Designing a minibinder for a DUF739 family protein

How does a small protein grip a surface that is part oily and part charged? The site on this DUF739 family protein from Erysipelotrichales has hydrophobic side chains alongside acidic, basic and polar groups, spread over helices and loops. A binder has to cover the oily parts while leaving the polar ones a partner or access to water.

Target sequence: MSEKEQSSNRSKTNSRELEVEITRKGMTVREIARQMGITEQSFYNKLNNRTEFKASEIQILCDILGLSDMRLFFYKET

Starting binder, 79 residues: SEEVIITESIIRRAARIGISEADLREIARLTYPDYLREVRRQAGSGNDAAIVRITYRGRNFNAFWFRKKGRLILQAHPA

Co-folded model of the target and the binder:
Amino acid sequence: MSEKEQSSNRSKTNSRELEVEITRKGMTVREIARQMGITEQSFYNKLNNRTEFKASEIQILCDILGLSDMRLFFYKET
Amino acid sequence: SEEVIITESIIRRAARIGISEADLREIARLTYPDYLREVRRQAGSGNDAAIVRITYRGRNFNAFWFRKKGRLILQAHPA
């Protein structure tokens, strides 16, 4: 499998924008991780793009943050 | 037979890159079987969300499928 093909298969989260949305809600990572049913460490790994958010996790997180458009989880660097 | 919802904000964003609502409906049609397969693979988890990746007319999309309040929704996000 080509390096380009493997790179295009991963969704990439806009970490800065996600942190902004968390701050706007006045929430902590502890509270968000608890509501998502994952550990804080797992959340930080996903926030830092070390692992991907699963589709179910994206939906839950958008519900928590009041986001109807999931574009920040499908971020393309320029 | 089940109605697929594509919201106006997704339609407007797609239009900016030359992708019509008809194109989004075709992306939905093309990715729906893979969505169903993925949901069945996850059976027992309670999860109805899945990402299906597709190349459509030379462009890569992440087709994000999910349910909200019983409604089936597709958001096609350019990759």
């Amino acid at each position: 499998m080509s390096e380009k093909e493997q790179s295009s298969n991963r969704s990439k989260t806009n970490s800065r924008e996600l942190e902004v949305e968390i701050t706007r809600k006045g929430m902590t990572v502890r509270e968000i991780a608890r509501q998502m049913g994952i550990t804080e460490q797992s959340f930080y790994n996903k926030l830092n793009n070390r692992t991907e958010f699963k589709a179910s996790e994206i939906q839950i997180l958008c519900d928590i943050l009041g986001l109807s458009d999931m574009r920040l989880f499908f971020y393309k660097e320029t | 037979s089940e109605e697929v919802i594509i919201t106006e904000s997704i339609i407007r964003r797609a239009a900016r890159i030359g992708i019509s609502e008809a194109d989004l409906r075709e992306i939905a049609r093309l990715t729906y079987p893979d969505y169903l397969r993925e949901v069945r693979r996850q059976a027992g988890s309670g999860n109805d969300a899945a990402i299906v990746r597709i190349t459509y007319r030379g462009r890569n999309f992440n087709a994000f499928w999910f349910r909200k309040k019983g409604r089936l929704i597709l958001q096609a996000h350019p990759a």

All structures here are computed, and whether a change helps or harms binding is a prediction that no experiment has checked.

The starting binder lays three strands against the target's Ala55, Ile58, Met70 and Phe74, while its first helix reaches the target's Asp69 and Arg71. Each variant is made from the current lead, the best design so far, and compared with it. Every change is in the binder.

1. What happens when Phe64 goes to Trp and Ala79 to Gly? Predicted binding is greatly reduced. In the lead, Phe64 on the second strand rests against the target's Ala55, Ile58, Met70 and Phe74, and the backbone of Ala79 hydrogen bonds to the target's Lys76. The variant has no reliable docked position. The larger indole may not fit, though glycine could also loosen the binder's tail.

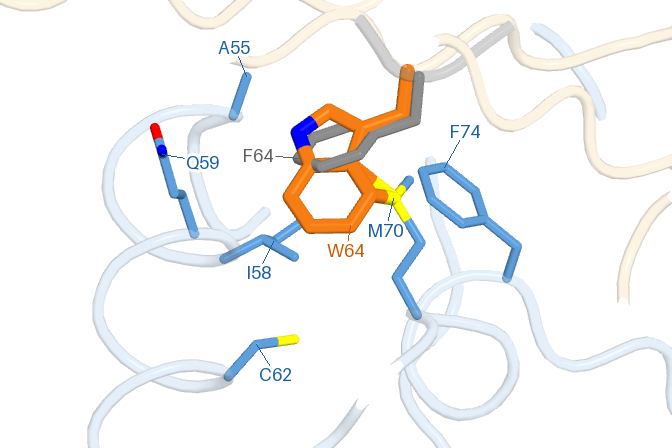
Phe64 to Trp near the target's Ala55, Ile58, Met70 and Phe74, with the old side chain gray, the new one orange and target residues blue. Here and below, any dashes link polar atoms that lie close in one sampled model; the text goes by what most predictions agree on, which may be fewer bonds.

2. How does the binder fare with Asn47 to Ala and Phe64 to Ala? It ranks worse. Loop position 47 loses its contact with the target's Ser56, and Ala64 reaches only the target's Phe74, giving up Ala55, Ile58 and Met70. A methyl group covers much less hydrophobic surface than a ring, a likely cost, although the two changes cannot be separated.

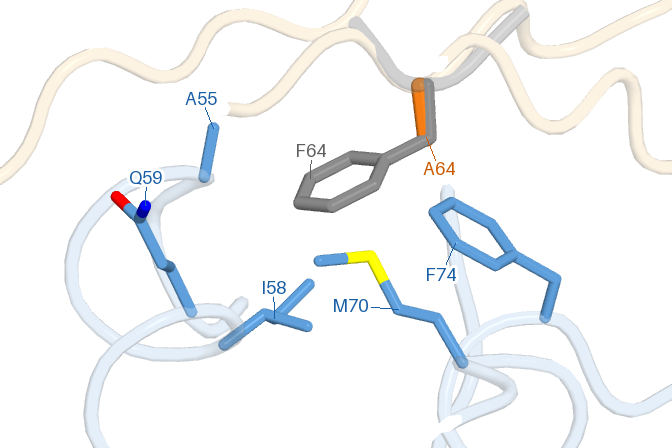
Phe64 to Ala beside the target's Ala55, Ile58, Met70 and Phe74.

3. What comes of Phe64 to Tyr together with His77 to Val? This variant is expected to be a much weaker binder. His77, on the third strand, lies against the target's Met70, Arg71 and Phe74 in the lead, next to the patch Phe64 covers. After the changes, no trustworthy complex emerges. Tyrosine may push a hydroxyl into oily surroundings, and valine may be too short to replace the histidine ring.

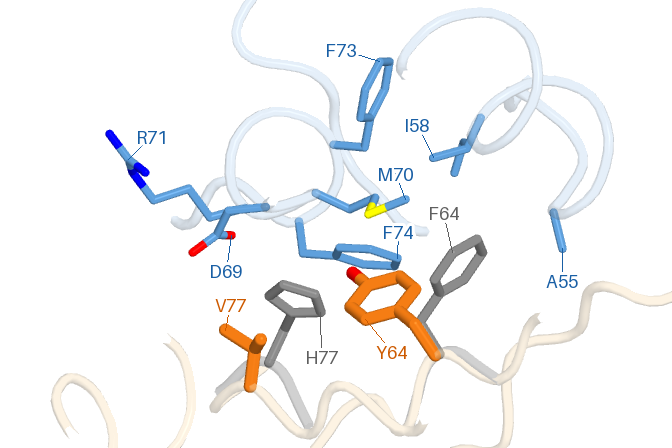
Phe64 to Tyr and His77 to Val, with the target's Ala55, Ile58, Met70, Arg71 and Phe74.

4. What is the effect of Ile51 to Leu with Phe66 to Ile? The pair is predicted to diminish binding sharply. Ile51 on the first strand normally meets the target's Ala55 and Phe74, and Phe66 on the second meets its Gln59 and Met70, but the variant's placement is uncertain. Both positions stay hydrophobic, which suggests that shape matters: leucine moves a branch point, and isoleucine has less reach than phenylalanine.

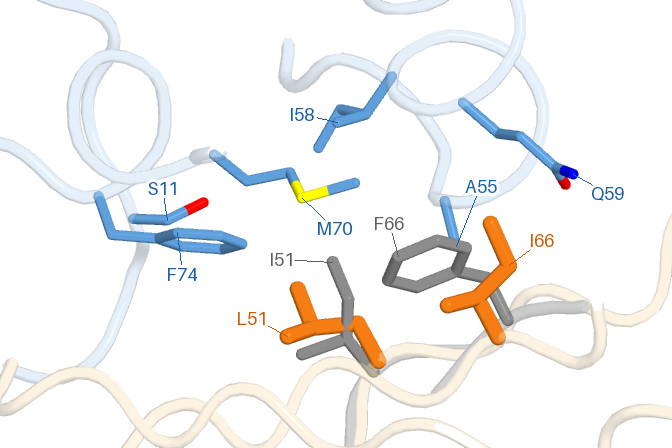
Ile51 to Leu and Phe66 to Ile among the target's Ala55, Gln59, Met70 and Phe74.

5. Where do Arg13 to Ile and Ala79 to Phe leave the design? Predicted binding is reduced. Position 13, in the first helix, still touches the target's Arg71 but loses its salt bridge to Asp69. Phe79 settles against the target's Asn9 and Arg10, and the backbone bond to Lys76 disappears. Elsewhere, the binder's Ser9 and Gln75 engage the target's Asp69, and its Asn62 hydrogen bonds to the target's Ser11. These gains apparently fall short of what is lost.

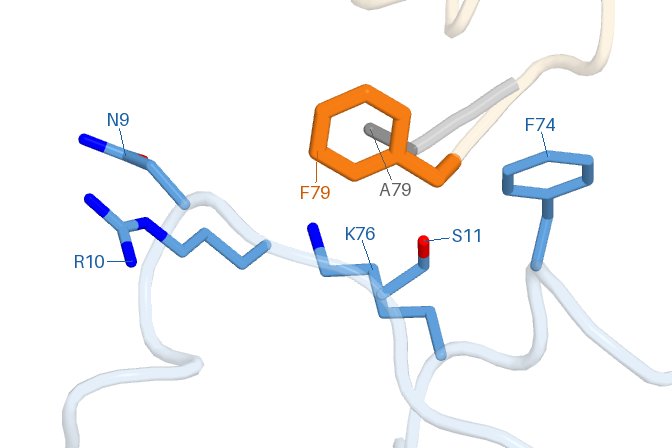
Ala79 to Phe near the target's Asn9, Arg10 and Lys76.

6. How do Arg53 to Glu and Lys68 to Ser play out? The variant ranks far worse. In the lead, Arg53 on the first strand lies along the target's Asn9 and hydrogen bonds to its backbone, while Lys68 only grazes the target's Asp63. No dependable binding arrangement remains. Glutamate cannot donate that hydrogen bond and brings negative charge near the target's Glu52, making it the likelier cause.

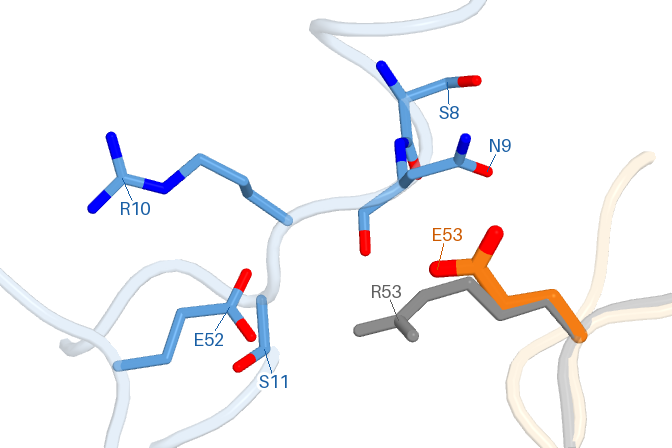
Arg53 to Glu with the target's Asn9, Arg10, Ser11 and Glu52.

7. What does Ile10 to Tyr do on its own? It is expected to reduce affinity greatly. Ile10, in the first helix, just brushes the target's Asp69, and Tyr10 makes no consistent contact with the target. So small a difference does not explain the result; the larger ring might disturb the binder's own packing.

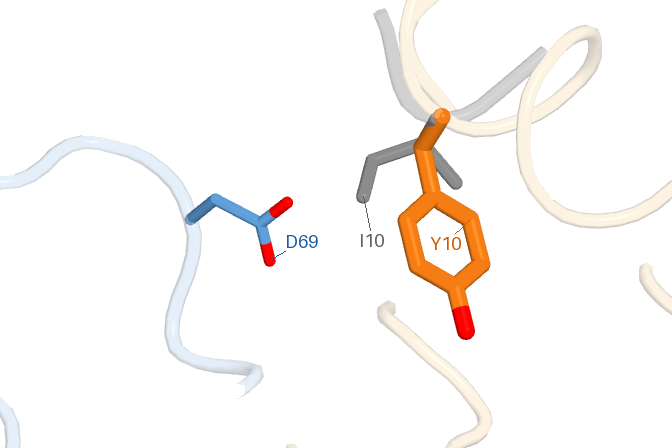
Ile10 to Tyr and the target's Asp69.

8. What follows from Arg13 to Met plus Ala49 to Gln? Predicted binding falls steeply. The lead has Arg13 paired with the target's Asp69, and Ala49, on the first strand, against the target's Ala55. The variant cannot be placed with confidence. Methionine cannot form the salt bridge, and glutamine may be too long for a spot where two alanines meet.

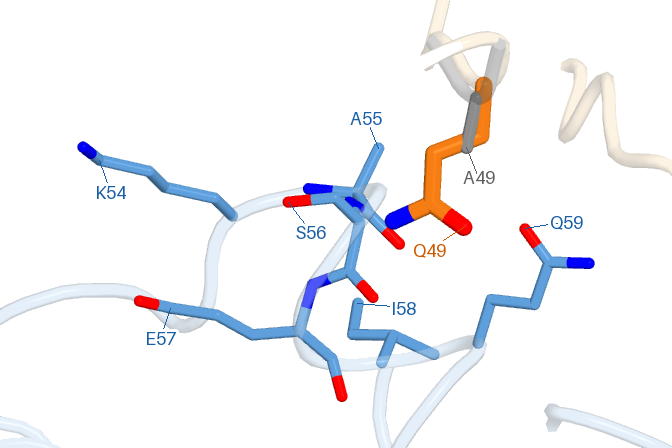
Ala49 to Gln beside the target's Lys54, Ala55, Ser56 and Gln59.

9. How does Asn62 to Tyr compare with the current lead? It is expected to be a far weaker binder. Asn62, on the second strand, touches the target's Phe74, whereas the tyrosine variant finds no convincing position. Although a ring beside Phe74 might seem attractive, the long phenol side chain may not fit next to the target's loop around Asn9 and Ser11.

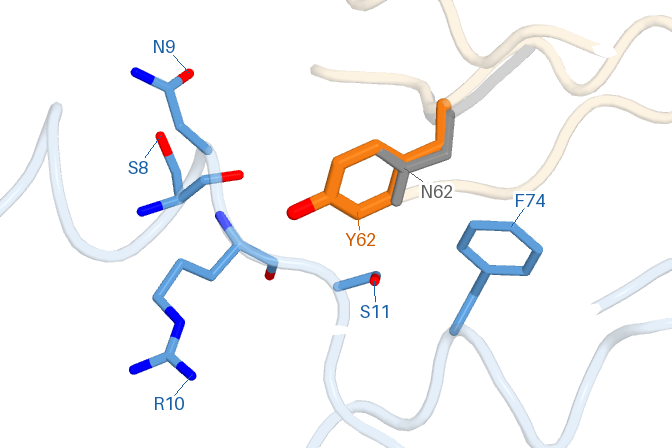
Asn62 to Tyr near the target's Asn9, Ser11 and Phe74.

10. What happens with Ser9 to Arg and Phe66 to Met? Predicted binding is improved, and both changes pass into the current lead. Ser9, in the first helix, hardly reaches the target's Asp69, while Arg9 lies against it and forms a salt bridge. Met66 keeps the contacts that phenylalanine made with the target's Gln59 and Met70. The new charge pair may help, as may methionine's flexible fit, but neither is tested alone.

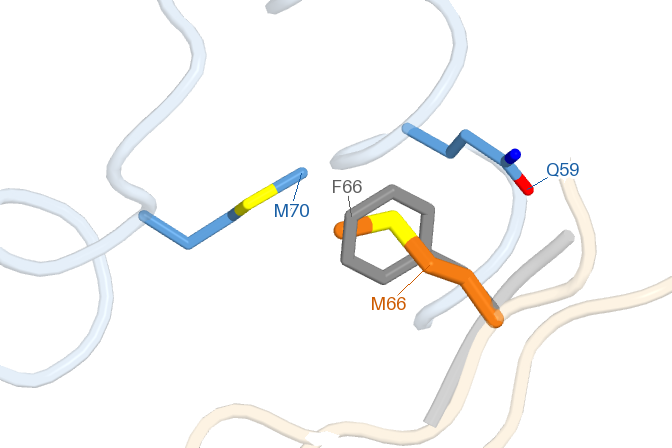
Phe66 to Met with the target's Gln59 and Met70.

11. What is the result of Arg53 to Tyr with Phe64 to Ile? Together they are predicted to diminish binding severely. In the current lead, Arg53 forms a salt bridge with the target's Glu52 as well as contacting Asn9, and Phe64 still covers the hydrophobic patch. The variant's docking is unresolved. Tyrosine gives up the positive charge, and branched isoleucine may be a poor match for a space that suits a flat ring.

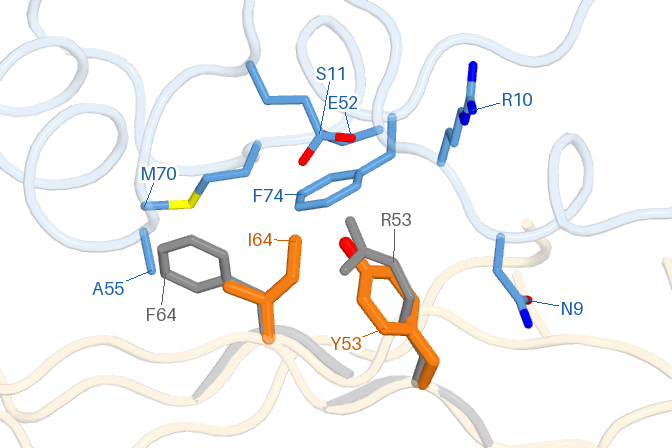
Arg53 to Tyr and Phe64 to Ile, with the target's Asn9, Glu52, Ala55, Met70 and Phe74.

12. How does the design respond to Ala49 to Val and Asn62 to Glu? It ranks much worse. Ala49 sits against the target's Ala55 and Gln59 in the lead, and Asn62 against its Phe74; the variant yields no credible complex. Valine's extra methyl groups could crowd the target's helix, and glutamate's charge could be costly beside an aromatic ring.

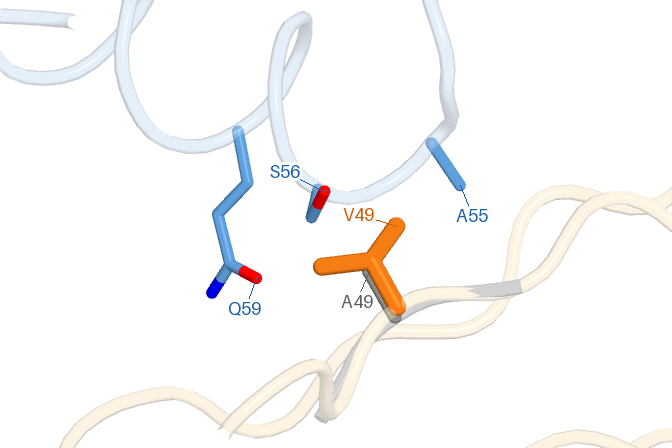
Ala49 to Val next to the target's Ala55, Ser56 and Gln59.

13. What do Asn47 to Gln and Phe64 to Tyr bring? They are expected to reduce affinity markedly. The lead's contacts, from Asn47 to the target's Ser56 and from Phe64 to the hydrophobic patch, give way to an uncertain arrangement. Glutamine adds only one carbon in a loop, so suspicion falls more on the tyrosine hydroxyl, also present in variant 3.

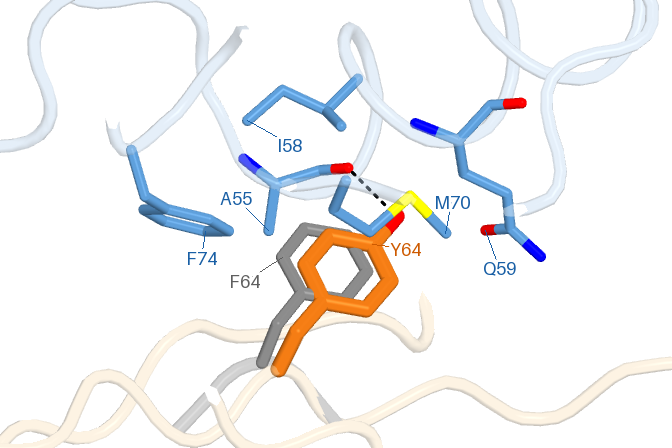
Phe64 to Tyr among the target's Ala55, Ile58, Met70 and Phe74.

14. What about Ile73 to Val with His77 to Phe? This variant is expected to be a stronger binder, and it becomes the current lead with both changes. Position 73, on the third strand, has no lasting target contact before or after. Phe77 meets the target's Met70, Arg71 and Phe74, just as histidine does. A less polar ring plausibly suits those neighbors better, though Val73 could contribute through the binder's fold.

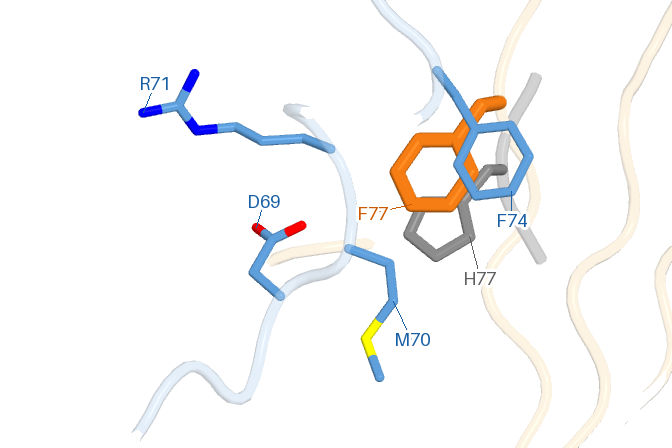
His77 to Phe beside the target's Met70, Arg71 and Phe74.

15. How do Arg53 to Ala and Phe77 to Ile turn out? Predicted binding is heavily reduced, and the binder's location on the target becomes doubtful. Alanine can supply neither Arg53's hydrogen bond to the target's Asn9 nor its salt bridge to Glu52. Isoleucine is hydrophobic but lacks the flat face that Phe77 presents to the target's Met70, Arg71 and Phe74. Either loss could be responsible.

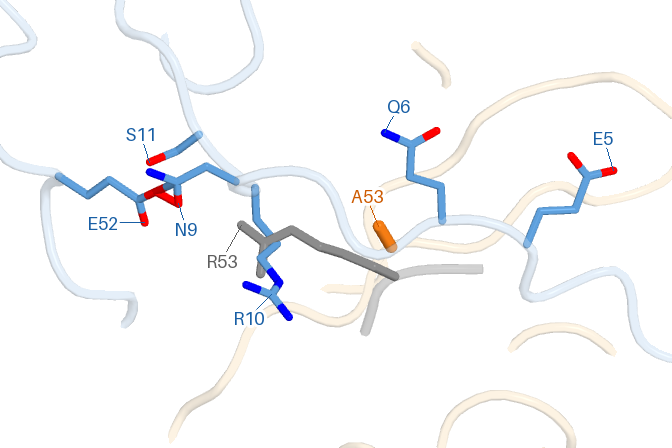
Arg53 to Ala near the target's Asn9, Arg10, Ser11 and Glu52.

16. What does Asn62 to His do by itself? It is predicted to boost binding and joins the current lead. His62 keeps asparagine's contact with the target's Phe74, adds one with Ser11, and hydrogen bonds to the backbone of the target's Asn9. As the only change, it earns the credit. A compact, polar ring seems to serve both the aromatic neighbor and the loop, where tyrosine may be too long.

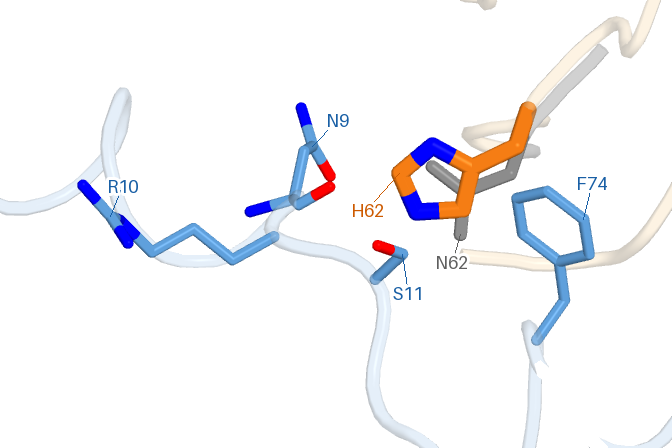
Asn62 to His with the target's Asn9, Ser11 and Phe74.

17. Where does Ala49 to Tyr combined with Phe64 to Tyr rank? Far below the current lead. Both original residues touch the target's Ala55, with Phe64 also covering Ile58, Met70 and Phe74, and the double tyrosine variant has no well-defined bound position. Crowding at 49 and an unsatisfied hydroxyl at 64 would each fit the earlier results.

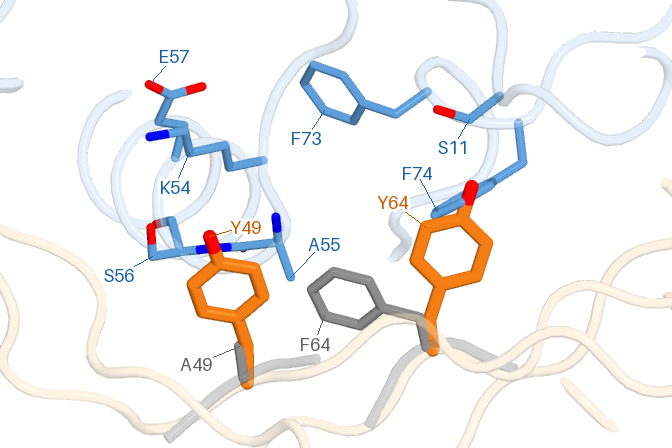
Ala49 to Tyr and Phe64 to Tyr around the target's Ala55, Ser56 and Phe74.

18. What is the outcome of Asp48 to Leu and Asn60 to Lys? Predicted binding is essentially unchanged, so the current lead stays. Loop residue Asp48 only skims the target's Gln59, and Leu48 has no regular contact. On the second strand, asparagine and lysine at 60 both barely reach the target's Asn9. These positions appear too peripheral for the altered charges to matter much.

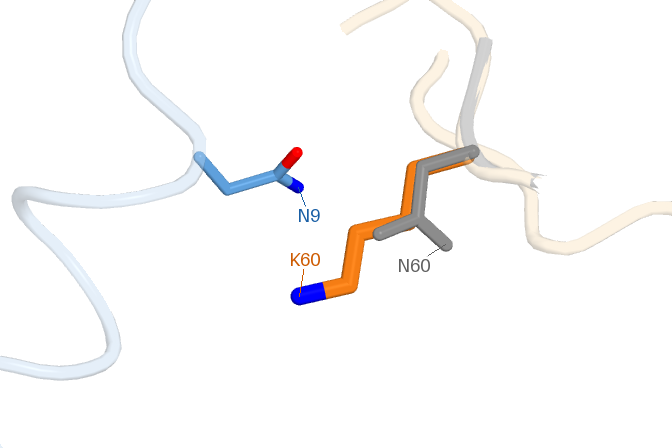
Asn60 to Lys and the target's Asn9.

19. How does Ile51 to Phe fare alone? It is expected to be a much weaker binder and is not kept. Phe51 retains isoleucine's contacts with the target's Ala55 and Phe74 and also reaches Ser11 and Glu52. Added contact need not mean better fit: the ring may crowd the interface or shield Glu52 from water, though the contacts alone do not settle this.

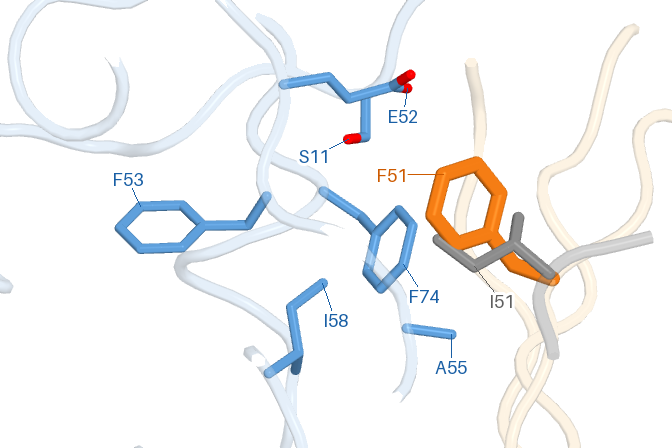
Ile51 to Phe among the target's Ser11, Glu52, Ala55 and Phe74.

The best design overall is variant 16, which carries Ser9 to Arg, Asn62 to His, Phe66 to Met, Ile73 to Val and His77 to Phe. It ranks far better than the starting binder, and its interface is predicted with confidence.

Final sequence: SEEVIITERIIRRAARIGISEADLREIARLTYPDYLREVRRQAGSGNDAAIVRITYRGRNFHAFWMRKKGRLVLQAFPA

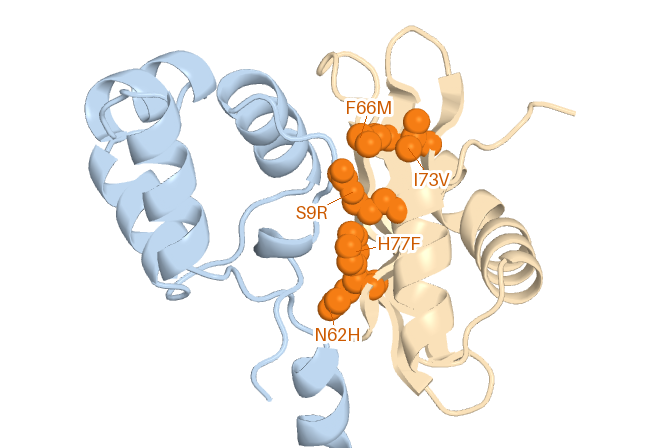
The whole final complex, with the target pale blue, the binder pale orange and side chains that differ from the start as orange spheres.

What does this target want from a binder? The predictions favor a closely fitted hydrophobic center over the target's Ala55, Ile58, Met70 and Phe74. On the binder, that means phenylalanine at 64 and 77, isoleucine at 51, small alanine at 49, and methionine at 66, facing the target's Gln59 and Met70. At 62 they favor histidine, which links the target's Phe74 to its Asn9 backbone.

Around that center, they favor arginine at binder positions 9 and 13, near the target's Asp69, and at 53, beside its Asn9. In the final model, Arg13 keeps its salt bridge, while Arg9 and Arg53 simply lie against their partners. The binder's Arg67, Gln75 and Ala79 add hydrogen bonds involving backbone atoms, and Asn47 touches the target's Ser56.

The predictions argue most directly against tyrosine at binder positions 10 and 62 and phenylalanine at 51, each tested alone. On the less certain evidence of paired changes, they also disfavor replacing Phe64, enlarging Ala49, removing Arg13 or Arg53, and putting branched aliphatic residues at 66 or 77.